The target is a JAB domain-containing protein from Cystobacterineae.

Target sequence: MTVMEGLLLRRARGAVVKVDSTALARMLEYRQEGENQDEAGGVLLGRHIVGCRDVVVDEVTCPMPGDLRMLTAFHRDRERHQQVIDERWRDSQGTCLYLGEWHTHPEPYPMPSLVDVVDWCRRLRQDQFHGESLFFIIVGIREVCIWEGFRDSLELVQLRPVG

Starting minibinder: NNMEAGILIVISLDKEGNLKVQAYLKAAGMDKITKEDEDERKDTIDNIKAILKKFDKEAQIKILEELVEYYKPRNKEIAKSLEELLAEVKK

Here is the predicted structure of the unmutated complex.
């Protein structure tokens, strides 16, 4: 799979999710290919398609140089990402929505840690988002893996490519 | 600004020149990411309990032991609460 075509995956309860090539390329820029590279992450943004349950992830937030400068910047980091969510929602006339989060792992074929799972369940239980689920992406060195999590059951399902 | 809920229809051409029609959800309100630190200990313990309900007792113990070791150097209050939960599960 190449960055030029993005990712197309089958959702756990039917329909598809597409990670477009632009969003994918931005996350791949932070791939941890060396031992000393910092973890990166952000939120996933995009569109719900009316008439079906398809979803498009076509924007992401990324780490900014200032996001990690101060201890209280952790709250500002949340505020900065929230600010982008708000701005994109307004600028898109309400079509650009919060779809989940992404981060990098230093291994080739990533799996979530227990702490990742706890954090993902927190997002599902406590975040305000549209629809029944969020998407969670881990960018490994050789593979990008996607999970879908459901608010009602806290079920986490690793998604498989279409075809 | 407040928006009305609705649908945005976009009509375009794909790279082969075929007509493409997409209908996107317009949401009336903004989404929110909750702060992890505001109710950090309570929220973390509650989320872990919700996860644990999906596992049998033996698995719950193993999960809690791993989480205790993770949190000990990172958040002593969470680690202590998890140790208490682990003791309760072992009964």
């Amino acid at each position: 799979m190449t960055v030029m075509e993005g990712l197309l995956l089958r959702r756990a309860r039917g329909a598809v999710v597409k990670v477009d090539s632009t969003a994918l390329a931005r996350m791949l820029e932070y791939r941890q290919e060396g031992e000393n590279q910092d973890e990166a992450g952000g939120v996933l943004l995009g569109r719900h398609i009316v008439g079906c349950r398809d979803v498009v992830v076509d924007e992401v937030t990324c780490p900014m140089p200032g996001d990690l400068r101060m201890l209280t910047a952790f709250h500002r980091d949340r505020e900065r990402h929230q600010q982008v969510i708000d701005e994109r929602w307004r600028d898109s006339q309400g079509t650009c929505l919060y779809l989940g989060e992404w981060h990098t792992h230093p291994e080739p074929y990533p799996m979530p840690s227990l702490v990742d799972v706890v954090d993902w369940c927190r997002r599902l239980r406590q975040d305000q988002f549209h629809g029944e689920s969020l998407f969670f992406i881990i960018v490994g060195i050789r593979e990008v893996c996607i999970w879908e999590g459901f608010r009602d059951s806290l079920e986490l399902v690793q998604l498989r490519p279409v075809g | 600004n407040n928006m009305e809920a609705g649908i945005l229809i976009v009509i375009s051409l794909d790279k082969e020149g075929n007509l493409k029609v997409q209908a996107y959800l317009k949401a009336a309100g903004m989404d929110k990411i909750t702060k992890e630190d505001e109710d950090e200990r309570k929220d973390t313990i509650d989320n872990i309990k919700a996860i644990l309900k999906k596992f049998d007792k033996e698995a719950q113990i193993k999960i809690l032991e791993e989480l205790v070791e993770y949190y000990k150097p990172r958040n002593k209050e969470i680690a202590k609460s998890l140790e208490e939960l682990l003791a309760e599960v072992k009964k």

All structures and outcomes here are computed predictions, untested by experiment.

Round 1 swaps the binder's glycine 29 to glutamine and tyrosine 70 to glutamate. Gly29, in a loop, hydrogen-bonds through its backbone to target Trp89; Tyr70, in helix 2, rests on target Val115. Modeling suggests that the binder gains affinity, and this variant becomes the reference. Gln29 lies against Trp89, while Glu70 hydrogen-bonds to the target backbone at Leu114 and Val115. A carboxylate suits the exposed amides at a helix's start, which may explain the gain, though neither swap is isolated.

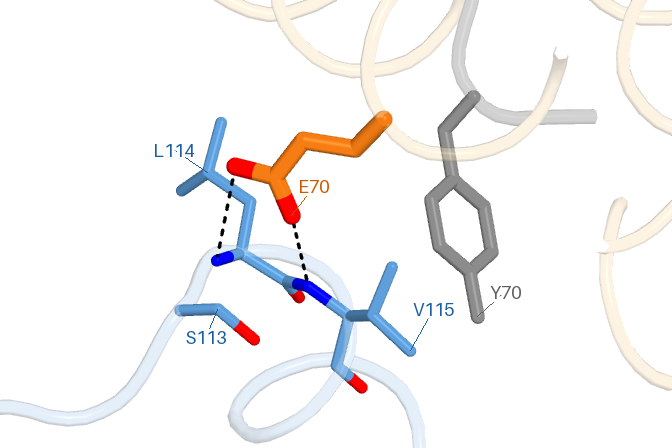
Tyrosine 70 (gray) to glutamate (orange), beside target Ser113, Leu114 and Val115 (blue). Throughout, dashed lines are the polar contacts of just the one model drawn; the text follows the consensus of the predictions, so the two can differ.

Round 2 changes lysine 32 to leucine and tyrosine 71 to phenylalanine. Loop residue Lys32 pairs backbones with target Gln128, and Tyr71, in helix 2, touches target Val115. Carrying both swaps, the binder is predicted to bind far worse than the reference. No reliable pose emerges, so contacts cannot say whether the lost charge or the lost hydroxyl matters.

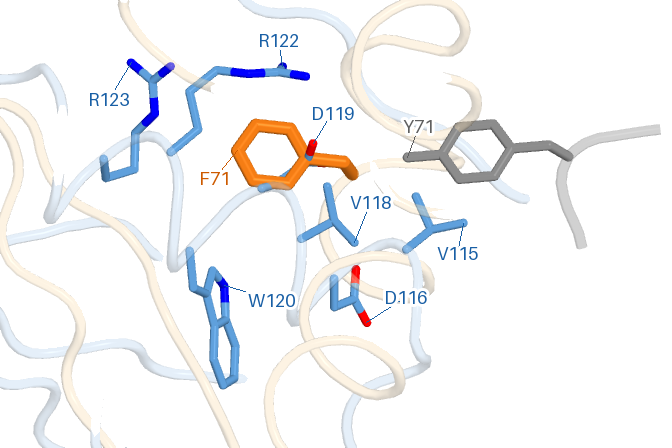
Tyrosine 71 to phenylalanine, overlaid on the reference pose near target Val115 and Asp119.

Round 3 takes alanine 50 to isoleucine and isoleucine 63 to glutamine. Ala50, in helix 1, meets target Arg125; Ile63, in helix 2, grazes target Leu114. Introduce these and what you get is a steep decline in predicted binding. The binder's placement becomes uncertain. Crowding at 50 or weakened hydrophobic packing at 63 could be responsible.

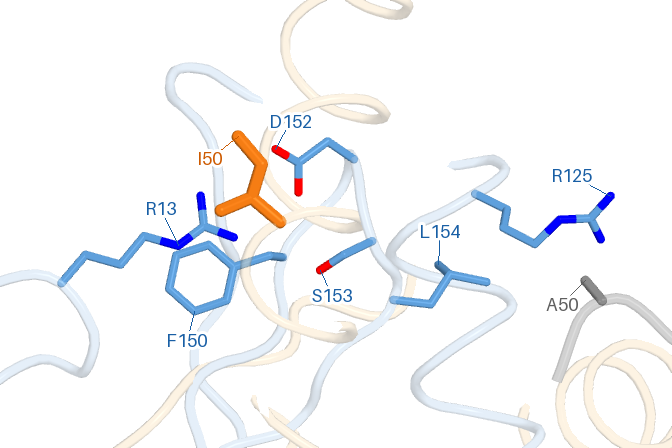
Alanine 50 to isoleucine, overlaid on the reference pose near target Arg125 and Leu154.

Round 4 swaps glutamate 36 to tryptophan and tyrosine 71 to tryptophan. From its loop, Glu36 forms salt bridges with target Arg78 and Arg122; Tyr71 sits against target Val115. Modeling suggests a large loss of affinity. The complex is unresolved, but tryptophan cannot keep those salt bridges, and either ring may be too bulky.

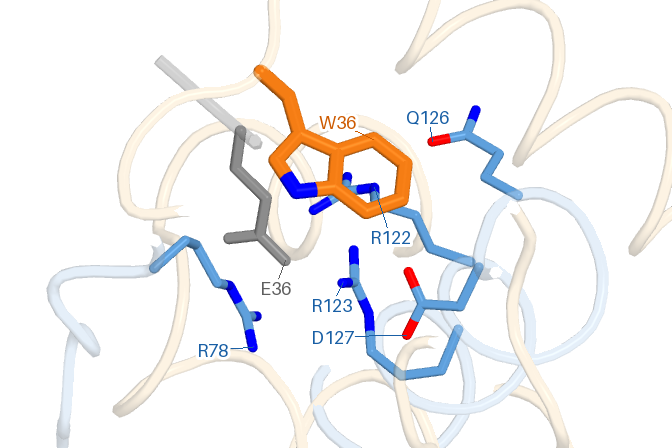
Glutamate 36 to tryptophan, overlaid on the reference pose near target Arg78 and Arg122.

Round 5 changes asparagine 47 to glutamine in helix 1. Asn47 touches target Arg122 and hydrogen-bonds to target Arg125. With this swap, the binder is expected to bind like the reference, which stays. Gln47 finds no lasting partner and the pose shifts, bringing binder Leu25 and Thr44 onto target Val50. New contacts may offset those lost.

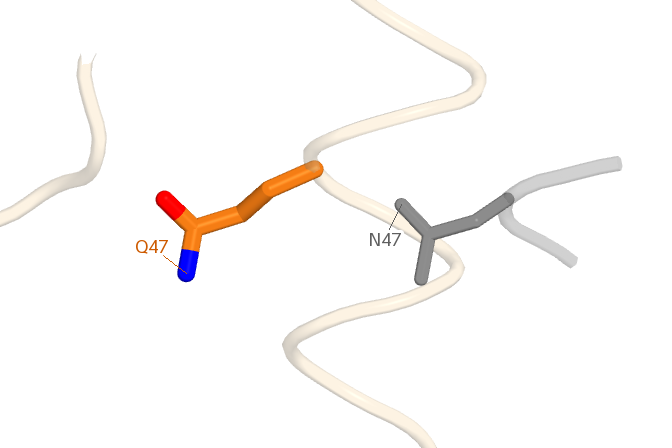
Asparagine 47 to glutamine, with the old binder laid onto the new pose and no target residue close enough to draw.

Round 6 takes isoleucine 51 to leucine and glutamate 70 to threonine. Ile51, in helix 1, lies on target Val118 and Cys121; Glu70 engages the target backbone at Leu114 and Val115. Make these swaps and predicted binding declines. There is no dependable pose to inspect. Threonine may fall short of that backbone, or leucine may fit less snugly.

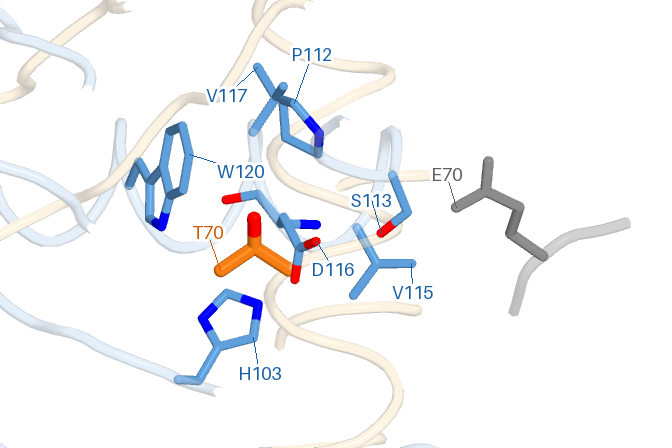
Glutamate 70 to threonine, overlaid on the reference pose near target Ser113 and Val115.

Round 7 swaps isoleucine 33 to leucine and threonine 34 to phenylalanine, both in a loop. Ile33 nestles among target Arg78, His81, Gln82, Ile85, Tyr98 and Asp127; Thr34 hydrogen-bonds with target Gln126 and Asp127. Modeling suggests that affinity drops sharply. The variant cannot be placed with confidence. Trading a small hydroxyl side chain for a ring is one plausible cause, although leucine may contribute.

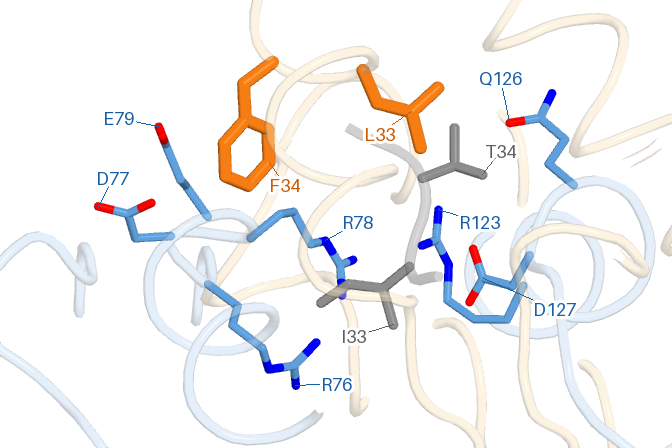
Isoleucine 33 to leucine and threonine 34 to phenylalanine, overlaid on the reference pose near target Arg78, Gln126 and Asp127.

Round 8 changes isoleucine 48 to threonine in helix 1, where Ile48 presses on target Val118. Carrying this swap, the binder is predicted to bind far better, and it becomes the reference. Thr48 only brushes Val118, while binder Asn47 reaches target Cys121 and binder Leu67 reaches target Val115. The smaller side chain may let both binder helices settle against the target helix.

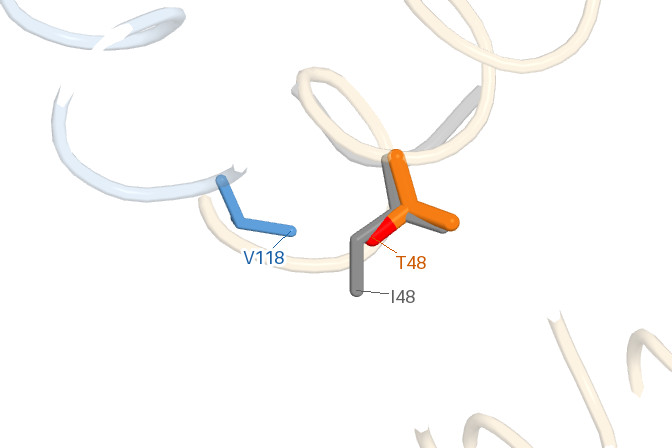
Isoleucine 48 to threonine, beside target Val118.

Round 9 takes alanine 23 to isoleucine and asparagine 47 to glutamate. Ala23, in strand 2, pairs backbones with target Val50; Asn47 contacts target Cys121, Arg122 and Arg125. Introduce both and the result is a large decline in computed binding. Ile23 keeps the pairing and Glu47 gains a salt bridge with Arg125, but binder Ala50, Ile51 and Lys54 lose contacts. The longer side chain at 47 may displace helix 1, though Ile23 could share the blame.

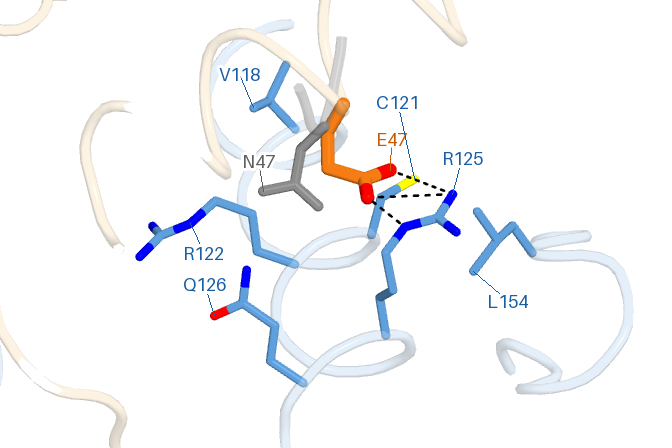
Asparagine 47 to glutamate, beside target Cys121, Arg122 and Arg125.

Round 10 swaps methionine 30 to proline and asparagine 47 to threonine. Loop residue Met30 skims target Gln128 and Phe129, while Asn47 hydrogen-bonds to target Arg125. Modeling suggests a gain in affinity, and both swaps enter the reference. Pro30 rests on target Asp86 and Trp89; Thr47 keeps the hydrogen bond and also lies against Arg125. A stiffer loop and a compact polar contact could each help.

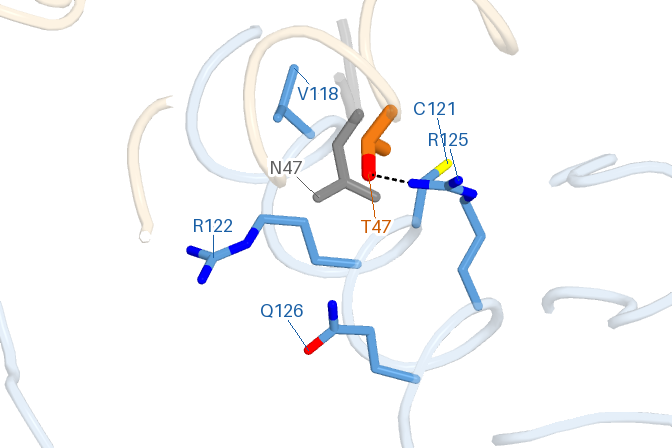
Asparagine 47 to threonine, beside target Cys121, Arg122 and Arg125.

Round 11 changes methionine 3 to arginine and glutamine 29 to aspartate, both in loops. Met3 covers target Trp89, Arg90, Gln93 and Gly94; Gln29 lightly touches target Trp89 and His130. With these swaps, the binder is expected to bind far worse than the reference. Its position is poorly defined. Arg3 might be repelled by target Arg90, but an effect of Asp29 cannot be excluded.

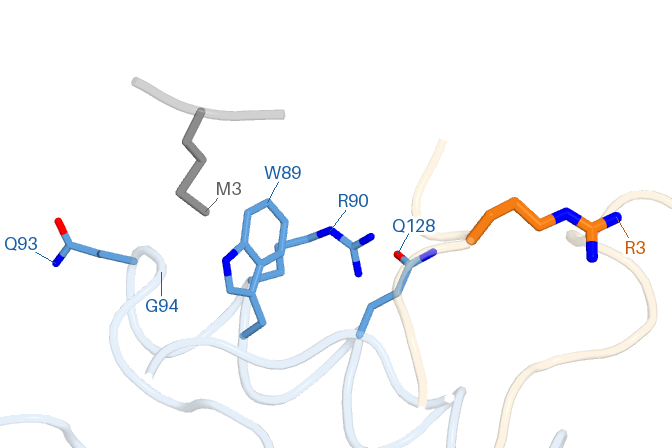
Methionine 3 to arginine, overlaid on the reference pose near target Trp89 and Arg90.

Round 12 takes alanine 23 to phenylalanine, at the backbone pairing with target Val50. Introduce the ring and you get essentially no shift in predicted binding, so the reference stands. Phe23 keeps the pairing and adds no packing, suggesting that this position works mainly through its backbone.

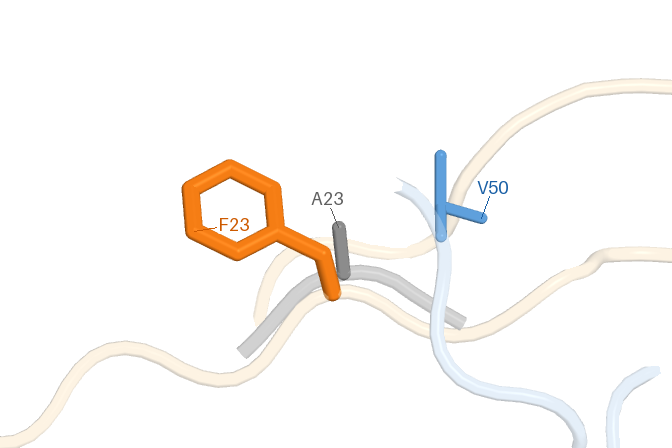
Alanine 23 to phenylalanine, beside target Val50.

Round 13 swaps alanine 23 to leucine and threonine 47 to aspartate. Ala23 pairs with target Val50; Thr47 lies against target Cys121, Arg122 and Arg125. Modeling suggests that the binder loses affinity. Leu23 preserves the pairing. Asp47 forms salt bridges with both arginines, but binder Glu40 and Asp43 lose theirs to Arg122, so the new acid may simply compete with its neighbors. Leucine's share is unknown.

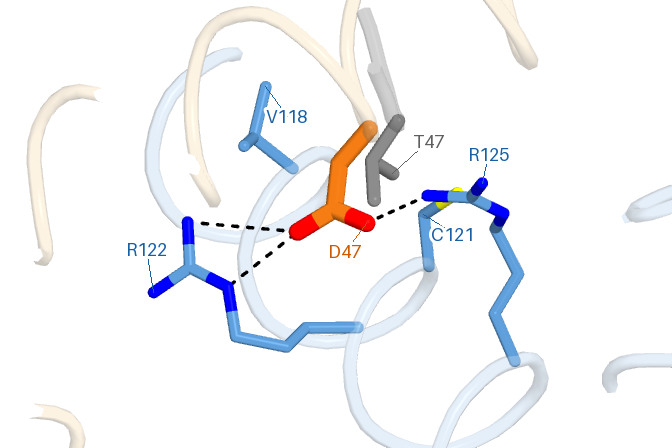
Threonine 47 to aspartate, beside target Arg122 and Arg125.

Round 14 changes methionine 3 to glycine and isoleucine 63 to phenylalanine. Met3 lies across the patch around target Trp89, and Ile63 just reaches target Leu114. Carrying both, the binder is predicted to bind far worse than the reference. No trustworthy pose results. Glycine removes the packing side chain, while phenylalanine may crowd the binder's own fold.

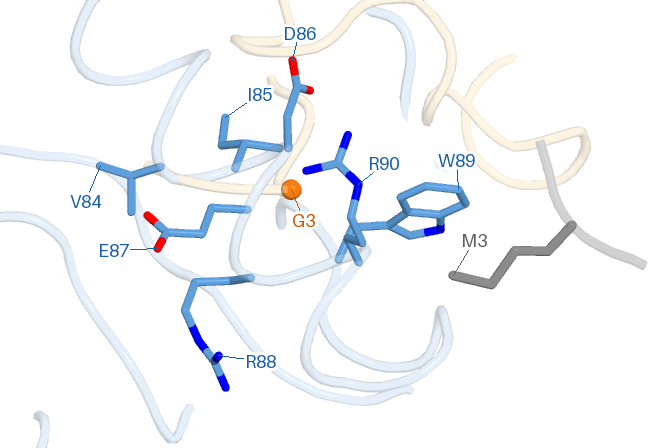
Methionine 3 to glycine, overlaid on the reference pose near target Trp89 and Arg90.

Round 15 takes leucine 25 to arginine and glutamate 70 to lysine. Leu25, in strand 2, pairs backbones with target His48 and touches target Leu97 and His130; Glu70 hydrogen-bonds to target Leu114 and Val115. Make both swaps and computed binding hardly shifts, leaving the reference in place. Arg25 keeps the pairing and turns to target Val50, while Lys70 retains only packing on Val115. Glu70's hydrogen bonds therefore seem dispensable, unless Arg25 compensates.

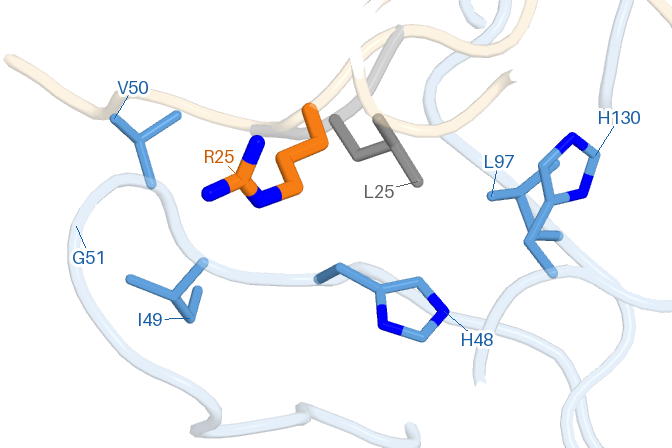
Leucine 25 to arginine, beside target His48, Val50, Leu97 and His130.

Round 16 swaps isoleucine 33 to leucine and aspartate 43 to threonine. Ile33 fills the site around target Ile85 and Tyr98; Asp43, in helix 1, forms salt bridges with target Arg122 and Arg125. Modeling suggests that the binder retains its affinity, and the reference is unchanged. Leu33 still touches Ile85 and Tyr98, and Thr43 hydrogen-bonds to Arg122, which apparently suffices. This makes Phe34 the likelier culprit in round 7.

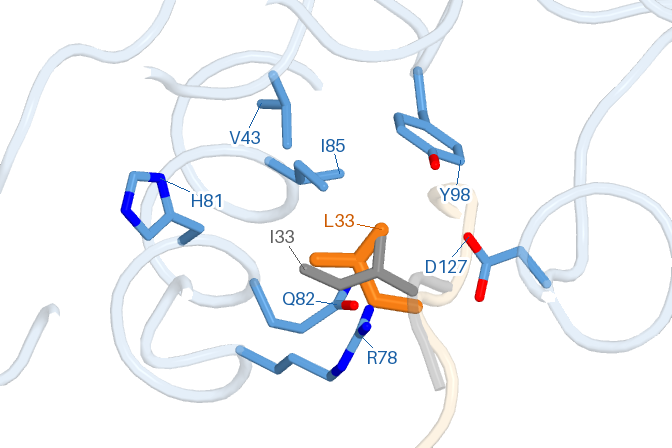
Isoleucine 33 to leucine, beside target Gln82, Ile85 and Tyr98.

The best design overall is the round 10 reference, carrying Gln29, Pro30, Thr47, Thr48 and Glu70. It is predicted to bind far better than the start, with a confidently modeled interface.

Final sequence: NNMEAGILIVISLDKEGNLKVQAYLKAAQPDKITKEDEDERKDTIDTTKAILKKFDKEAQIKILEELVEEYKPRNKEIAKSLEELLAEVKK

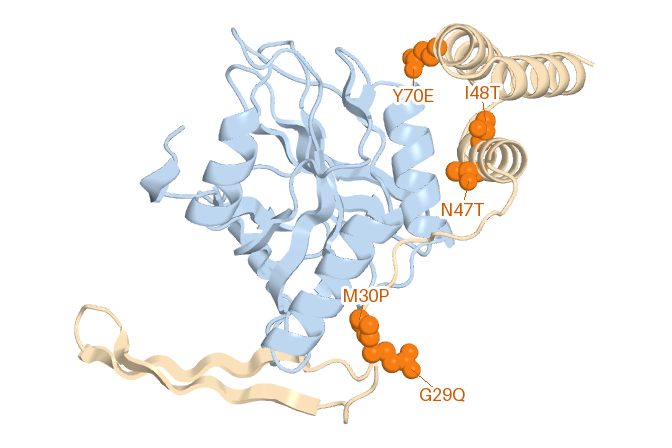
The final complex, with the target pale blue, the binder pale orange and side chains that differ from the start as orange spheres.

The predictions favor a binder whose strand pairs with target Val50 and His48 through the backbone at 23 and 25, where side chains have some freedom. They favor nonpolar packing around target Trp89 from Met3 and Pro30, and a branched aliphatic residue at 33 against target Ile85 and Tyr98. Along the target helix from Leu114 to Gln126, the clearest preference is threonine over isoleucine at binder position 48. Alongside it go a compact neutral hydrogen-bonder at 47, hydrophobic Ile51, acidic or polar residues facing target Arg122, and Glu70 and Tyr71 beside target Val115.

The predictions disfavor acids at 47, aromatic rings at 34 or 36, and replacing Met3, Ile63 or Tyr71, although each of these warnings rests on paired swaps.